User: The target is Holliday junction branch migration complex subunit RuvA, from Campylobacterales.

Target sequence: MIIALEGEVVHKEPTLIHLKLPTGITYLVHISLNCSAAIDGKSVKLHTTQIFKEDNQSLYGFVERDEKEIFDRVIRITGIGPSTALAIFSTFKPEDFAAAVMAQDVTAIKGVPGIGPKSAKRLLVELGDFNLQSEAATGAGASRHEAALALESLGFKKERIQKVLATCKAETTEALIKEALKKLT

Starting minibinder: GLSEEEFKKLLEEWGKYMKEKFEDYYRRKDASGDEDADAFDQEFSVLYRQAGFLYEAELEYERRFLQ

Modelled complex:
């Protein structure tokens, strides 16, 4: 399994490169527009995801490890394939994508080529648990964490609490507890 | 050889074409089942590559005429 490549760019298009290794092997690597813009046309090191389909093999390349990690999660979402997931990084930096998901910004997600209304909603649902955990260090994340602890003390199971809180829109601890209790009971 | 006005018109026409292709793609994908996902992703890869060349042409226009 190929998880990284380092070599010389011998051919470049906006969404793919040919990467020649010191061994003489040349790989076709699919890249985002942001990645394409960051490549200076010489030596590059990419994190890669290798995908095997029937009798086809594809390599997807990322300058940043965070991009690869998000890509690998997104391609597991039903209805989102590798080419569509790659287009996310033609539209967003990783942190801007994470912020759009945190904000549940359907309009921003629909701005990605290949992502329509159905796929945008599915993506936001599937990544919702990631946002709850990632928000633990922010003000909104702190309120959700406090609400989760309070609901645990009332006897609800952690898994149920996490699912319910992901659907809640309130921003304060008290309002979150009230909204969640309506859904738990 | 293209003038600024000719280049801008070409980009506008190409942009409209790509918008129509993506809208048609979304409609057909939304109407399909998940079993067709691989075929739709392969189709998307072709559109995405074409959109990449359009993006590059837009950057060239900006470089030549808008600084």
């Amino acid at each position: 399994m190929i998880i990284a490549l380092e070599g010389e760019v011998v051919h470049k298009e906006p969404t793919l490169i040919h990467l020649k290794l010191p061994t003489g092997i040349t790989y076709l690597v699919h890249i985002s527009l942001n990645c394409s813009a960051a490549i200076d046309g010489k030596s590059v090191k990419l994190h890669t995801t290798q995908i095997f389909k029937e009798d086809n093999q594809s390599l997807y390349g990322f300058v940043e490890r965070d991009e690869k990690e998000i890509f690998d999660r997104v391609i597991r979402i039903t209805g989102i394939g590798p080419s569509t997931a790659l287009a996310i990084f033609s539209t967003f930096k990783p942190e801007d994508f994470a912020a759009a998901v945190m904000a549940q910004d359907v309009t921003a997600i629909k701005g990605v080529p290949g992502i329509g209304p159905k796929s945008a909603k599915r993506l936001l649902v599937e990544l919702g648990d990631f946002n709850l955990q990632s928000e633990a260090a922010t003000g909104a994340g702190a309120s959700r964490h406090e609400a989760a602890l309070a609901l645990e003390s009332l006897g609800f199971k952690k898994e149920r609490i996490q699912k319910v809180l992901a659907t809640c829109k309130a921003e304060t601890t008290e309002a979150l507890i009230k909204e969640a209790l309506k859904k738990l009971t | 050889g293209l003038s600024e006005e000719e280049f801008k018109k070409l980009l506008e026409e190409w942009g409209k074409y790509m918008k129509e292709k993506f809208e048609d793609y979304y409609r057909r994908k939304d109407a399909s089942g998940d079993e067709d996902a691989d075929a739709f992703d392969q189709e998307f890869s072709v559109l995405y590559r074409q959109a990449g060349f359009l993006y590059e042409a837009e950057l060239e226009y900006e470089r030549r005429f808008l600084q």

Structures and binding changes alike are computed predictions, not laboratory measurements.

Is it correct to say that E56M outperforms the starting design?

Model: No; predicted binding is on par. Glutamate and methionine both rest against target P14 from the binder's second helix, so the charge seems dispensable. The starting design remains the template, the best design so far.

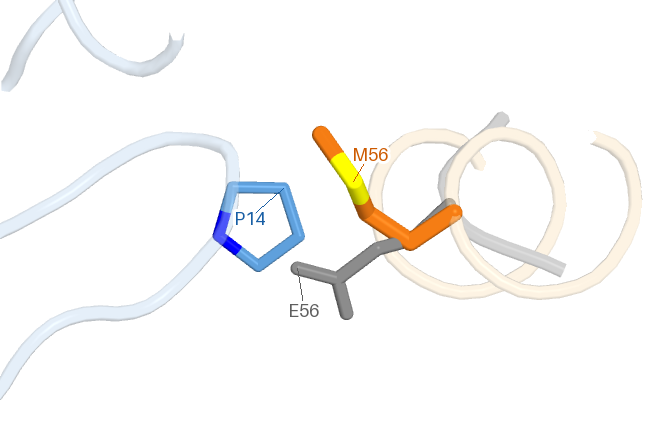
E56M beside target P14, with the old side chain gray, the new one orange and target residues blue. In every panel, a dashed line is a polar contact in that particular model; the text goes by what most predictions agree on, which may be fewer bonds.

User: Which better describes Y48V: a stronger binder than the template, or a weaker one?

Model: A weaker one, as modelled. Binder Y48 lies against target T15 and A87 and hydrogen-bonds to S90. The variant has no reliable pose, but valine may be too short to replace the ring.

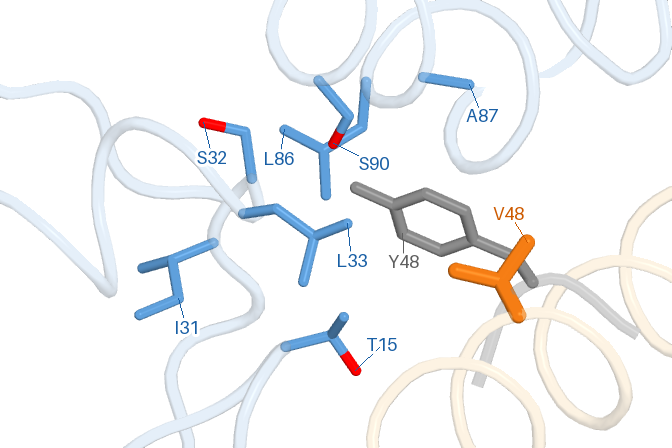
Y48V with target T15, A87 and S90.

User: Where does Y25Q+Y26F+G52E land relative to the template?

Model: Far below it in the predictions, with its placement uncertain. Binder Y26 meets target G114, I115 and G116 and hydrogen-bonds to the G114 backbone; phenylalanine lacks its hydroxyl. Binder Y25 and G52 only graze the target, but any of these swaps could contribute.

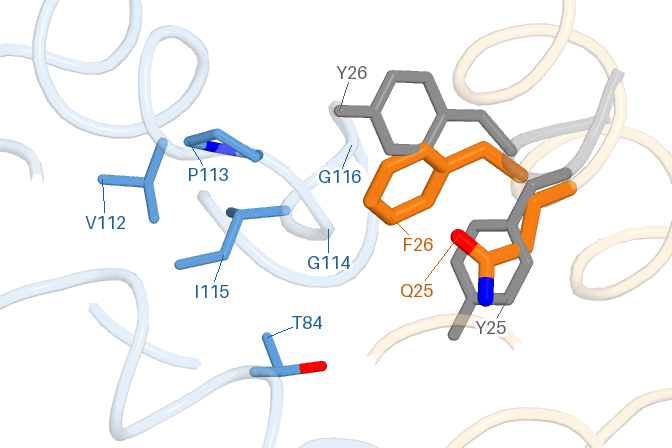
Y26F and Y25Q laid onto the template's pose, near target G114, I115 and G116.

User: Does D30T+D41S+Y48E outperform the template?

Model: No; it is predicted to underperform badly and has no dependable pose. Binder D41 hydrogen-bonds to target S83 and T84, while binder D30 only brushes target P117 and K118. Losing both the D41 carboxylate and the Y48 ring plausibly hurts, though this step isolates neither.

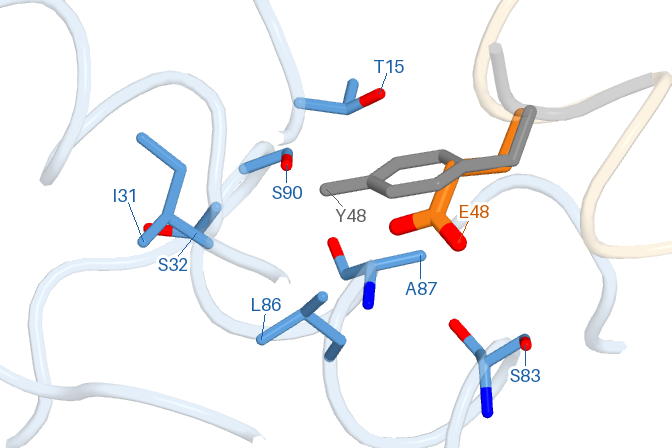
Y48E laid onto the template's pose, near target T15, A87 and S90.

User: Is D30Y+S45Y+F53Y a stronger binder or a weaker one?

Model: A weaker one, by prediction. Binder F53 sits against target E13 and P14, while binder D30 and S45 hardly reach the target. Tyrosines might crowd those smaller sites, but without a trustworthy pose the cause stays open.

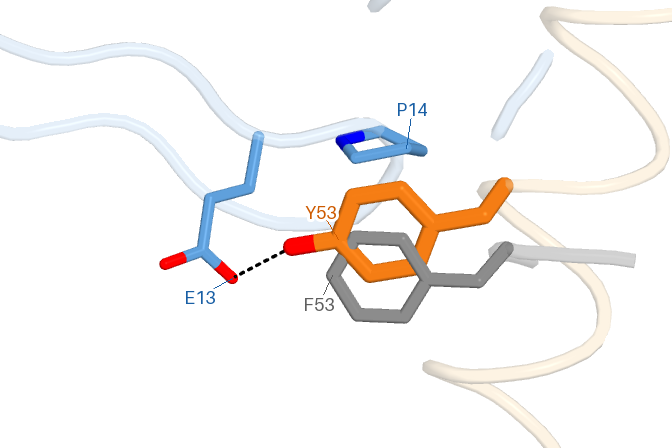
F53Y beside target E13 and P14.

User: Where does D34L land?

Model: On par, as computed. In the binder's loop, leucine keeps the contact with target T78 but gives up the salt bridge to R122, suggesting that this bridge adds little. The template stays.

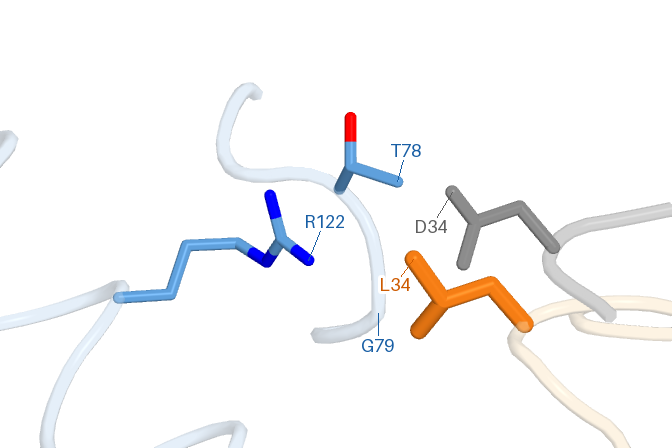
D34L with target T78, G79 and R122.

User: Is it correct that G52F beats the template?

Model: No; it is expected to bind more weakly. Binder G52 skims target P14, T15 and L33. The variant cannot be placed confidently, though a ring may lack room where glycine lets the helix approach closely.

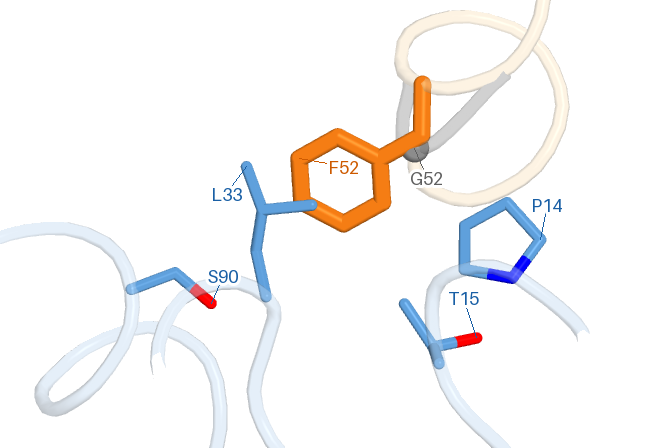
G52F among target P14, T15 and L33.

User: Which describes E56I, stronger or weaker?

Model: Neither; predicted binding is equivalent. Isoleucine touches target P14 as glutamate does, so added hydrophobicity again seems to offer nothing here.

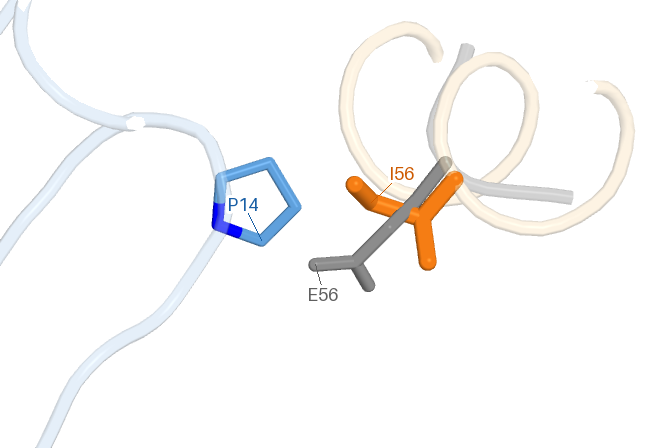
E56I beside target P14.

User: Where does D41E+Y48F fall against the template?

Model: Above it in predicted binding, and it becomes the template. The longer binder E41 keeps hydrogen bonds to target S83, loses the one to T84 and reaches P82. Binder F48 trades the hydrogen bond with target S90 for nonpolar contact with L86. Either swap could supply the gain.

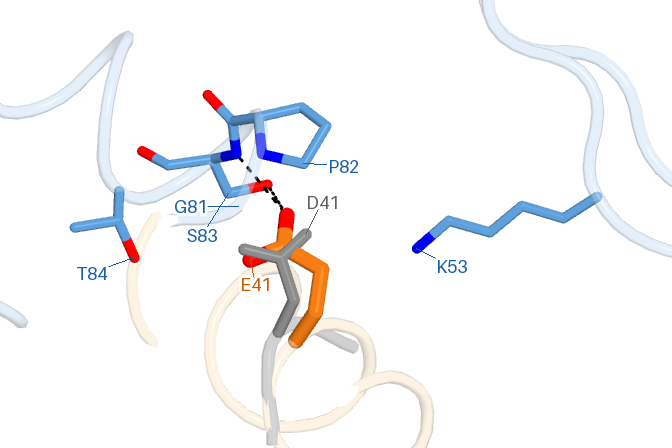
D41E with target P82, S83 and T84.

User: Does K29H+S45E+F48Y outperform this template?

Model: No; it is predicted to underperform. Binder H29 loses lysine's hydrogen bond to the target G79 backbone, and binder E45 only grazes target H30 and S83. Binder Y48 adds hydrogen bonds to target I31 and S90, so new bonds alone do not ensure improvement.

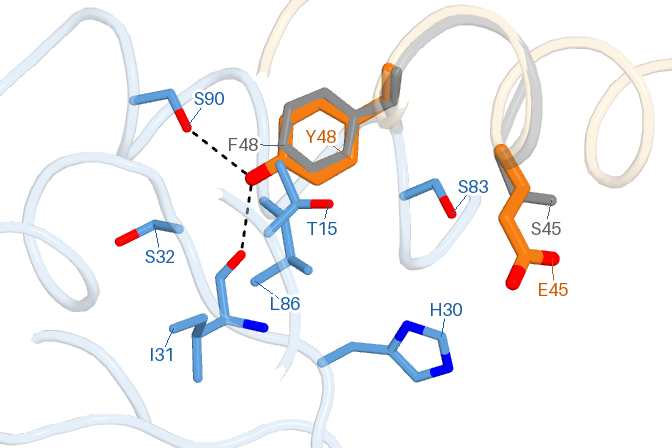
F48Y and S45E with target H30, I31, S83 and S90.

User: Is Y26D+E41D+F44M stronger or weaker?

Model: Far stronger, as modelled, and all these swaps enter the template. Binder D26 hydrogen-bonds to the backbone of target I115 as well as G114; a carboxylate plausibly suits the amides of this glycine-rich loop. Binder D41 leaves target P82 and forms a salt bridge with K53. The flexible binder M44 keeps target S83, T84 and G114 but releases A87 and P113. This step cannot divide the credit.

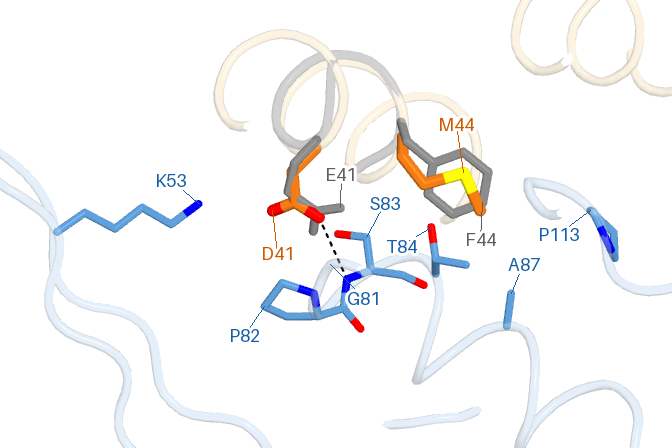
F44M and E41D with target K53, S83 and T84.

User: Where does Y25Q+S45N land?

Model: Below the template, by prediction. Binder Y25 leans on target G114, which glutamine scarcely reaches, and binder N45 makes only glancing contact. Binder D26 also loses its bonds to target G114 and I115, so the neighboring ring may help position it.

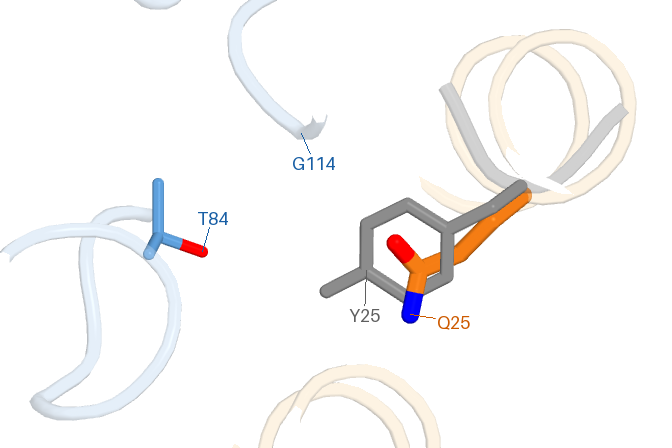
Y25Q near target T84 and G114.

User: Is it correct to say that R49Y outperforms the template?

Model: No; computed performance is on par. Tyrosine replaces the salt bridge to target E13 with a hydrogen bond and packing, and still touches L16. That may offset losses elsewhere: binder D41's bond to the target S83 backbone and binder F48's contact with target S90.

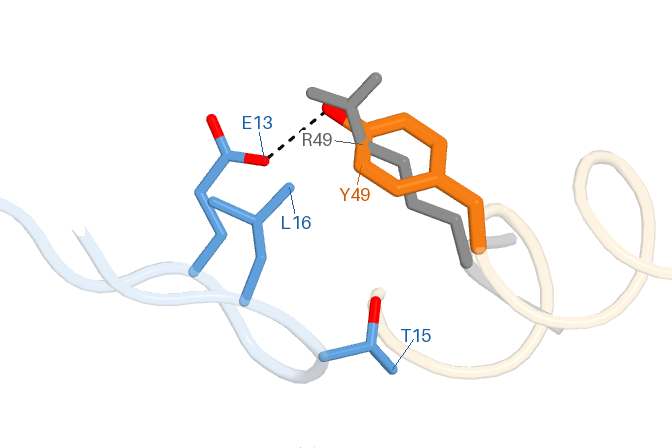
R49Y with target E13 and L16.

User: Which describes D41K+M44R+F48Y, stronger or weaker?

Model: Much weaker in the predictions, with no reliable pose. Lysine reverses the binder charge that pairs with target K53, and arginine adds another positive charge where methionine lies against target S83, T84 and G114. Repulsion is plausible, but no swap is isolated.

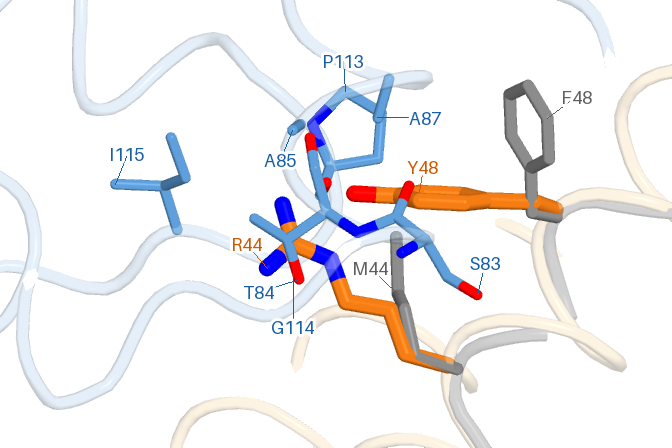
F48Y and M44R laid onto the template's pose, near target S83, T84 and A87.

User: Where does M44F+S45N+F53Y land?

Model: Far below the template, as computed. Binder F44 regains target A87 and P113, binder Y53 hydrogen-bonds to target E13, and binder N45 hardly touches anything. However, binder D26 loses its bond to target I115. The ring at 44 may disturb that grip, though the other swaps could also be responsible.

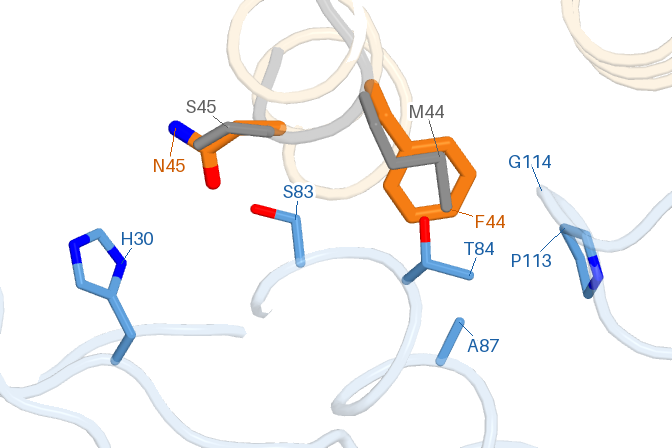
M44F and S45N with target H30, S83, A87 and P113.

User: Does D41E alone outperform the template?

Model: Yes; it is predicted to bind better and becomes the template. Glutamate gives up the salt bridge to target K53 but reaches P82 and hydrogen-bonds to both the side chain and backbone of S83. Binder D30 also gains contact with target G116. The extra length seems to suit the start of this target helix, suggesting that the earlier large gain comes from Y26D, F44M or both.

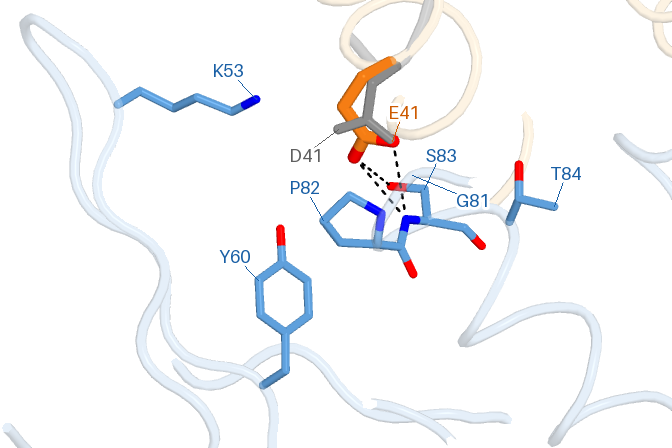
D41E with target K53, P82 and S83.

User: Is D34T+E56W a stronger binder or a weaker one?

Model: Neither; it is expected to bind equivalently. Binder T34 keeps target T78 but loses the bridge to R122, while binder W56 spreads across target K12, E13 and P14. Both positions again appear tolerant, and the template stays.

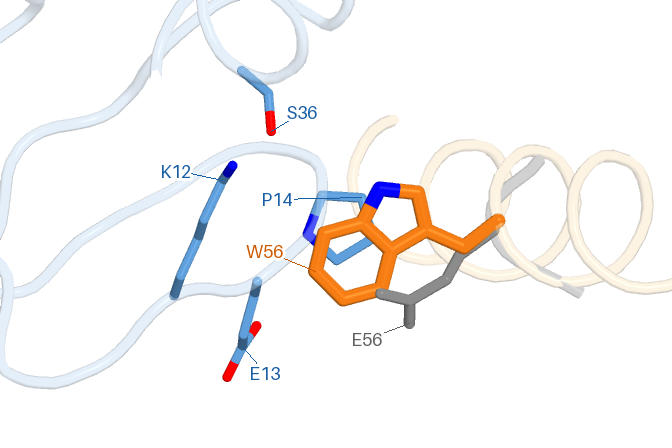
E56W beside target K12, E13 and P14.

User: Where does M44Y+F48N land?

Model: Far below the template in predicted binding. Binder F48 covers target T15, L86, A87 and S90, a patch the small, polar asparagine scarcely reaches. Binder Y44 gains a hydrogen bond to the target P113 backbone, but binder D26 loses its bond to target I115, and binder D26 and D30 both leave target G116. Either disruption could matter.

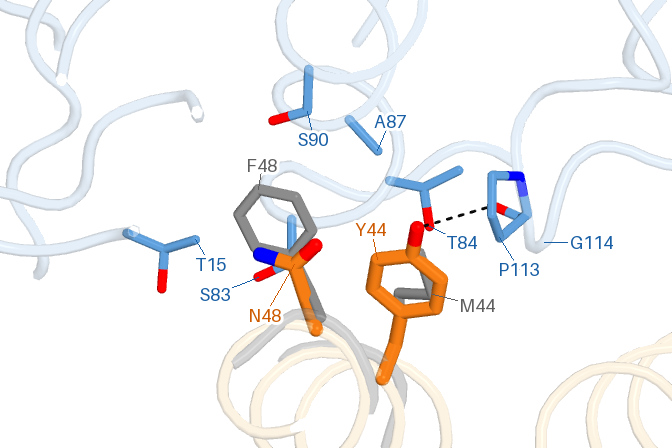
M44Y and F48N with target T15, A87 and P113.

User: Which design ranks best overall, and what does this target want?

Model: The best carries Y26D+D41E+F44M+Y48F and is predicted to bind far better than the start, with a confidently modelled interface.

Its sequence: GLSEEEFKKLLEEWGKYMKEKFEDYDRRKDASGDEDADAFEQEMSVLFRQAGFLYEAELEYERRFLQ

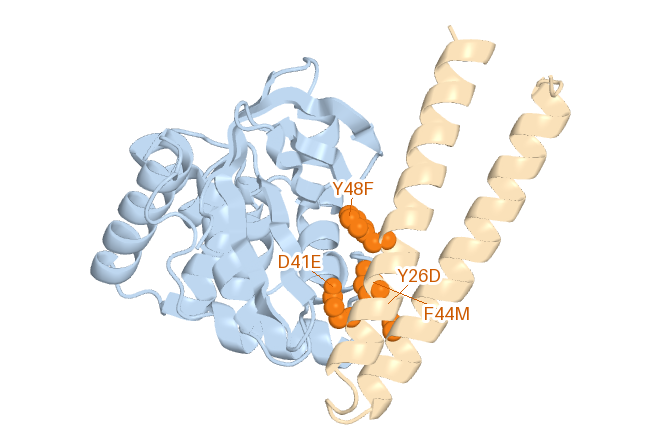
The final complex, with the target pale blue, the binder pale orange and side chains that differ from the start as orange spheres.

On the binder's first helix, the predictions favor aspartate at 26 against the backbone of target G114 and I115, supported by tyrosine at 25 and lysine at 29, though this evidence comes from combined swaps. On the second, they favor glutamate at 41 for target S83 and an aromatic ring at 48 for target T15, L86 and A87. Methionine at 44 belongs to the best combinations but is never tested alone.

Binder positions 34, 49 and 56 tolerate the swaps tried without improving. The predictions argue against small side chains at 48, bulk at 52, and combinations that put positive charges at 41 and 44, enlarge binder S45 or loosen binder D26's hold on the target loop.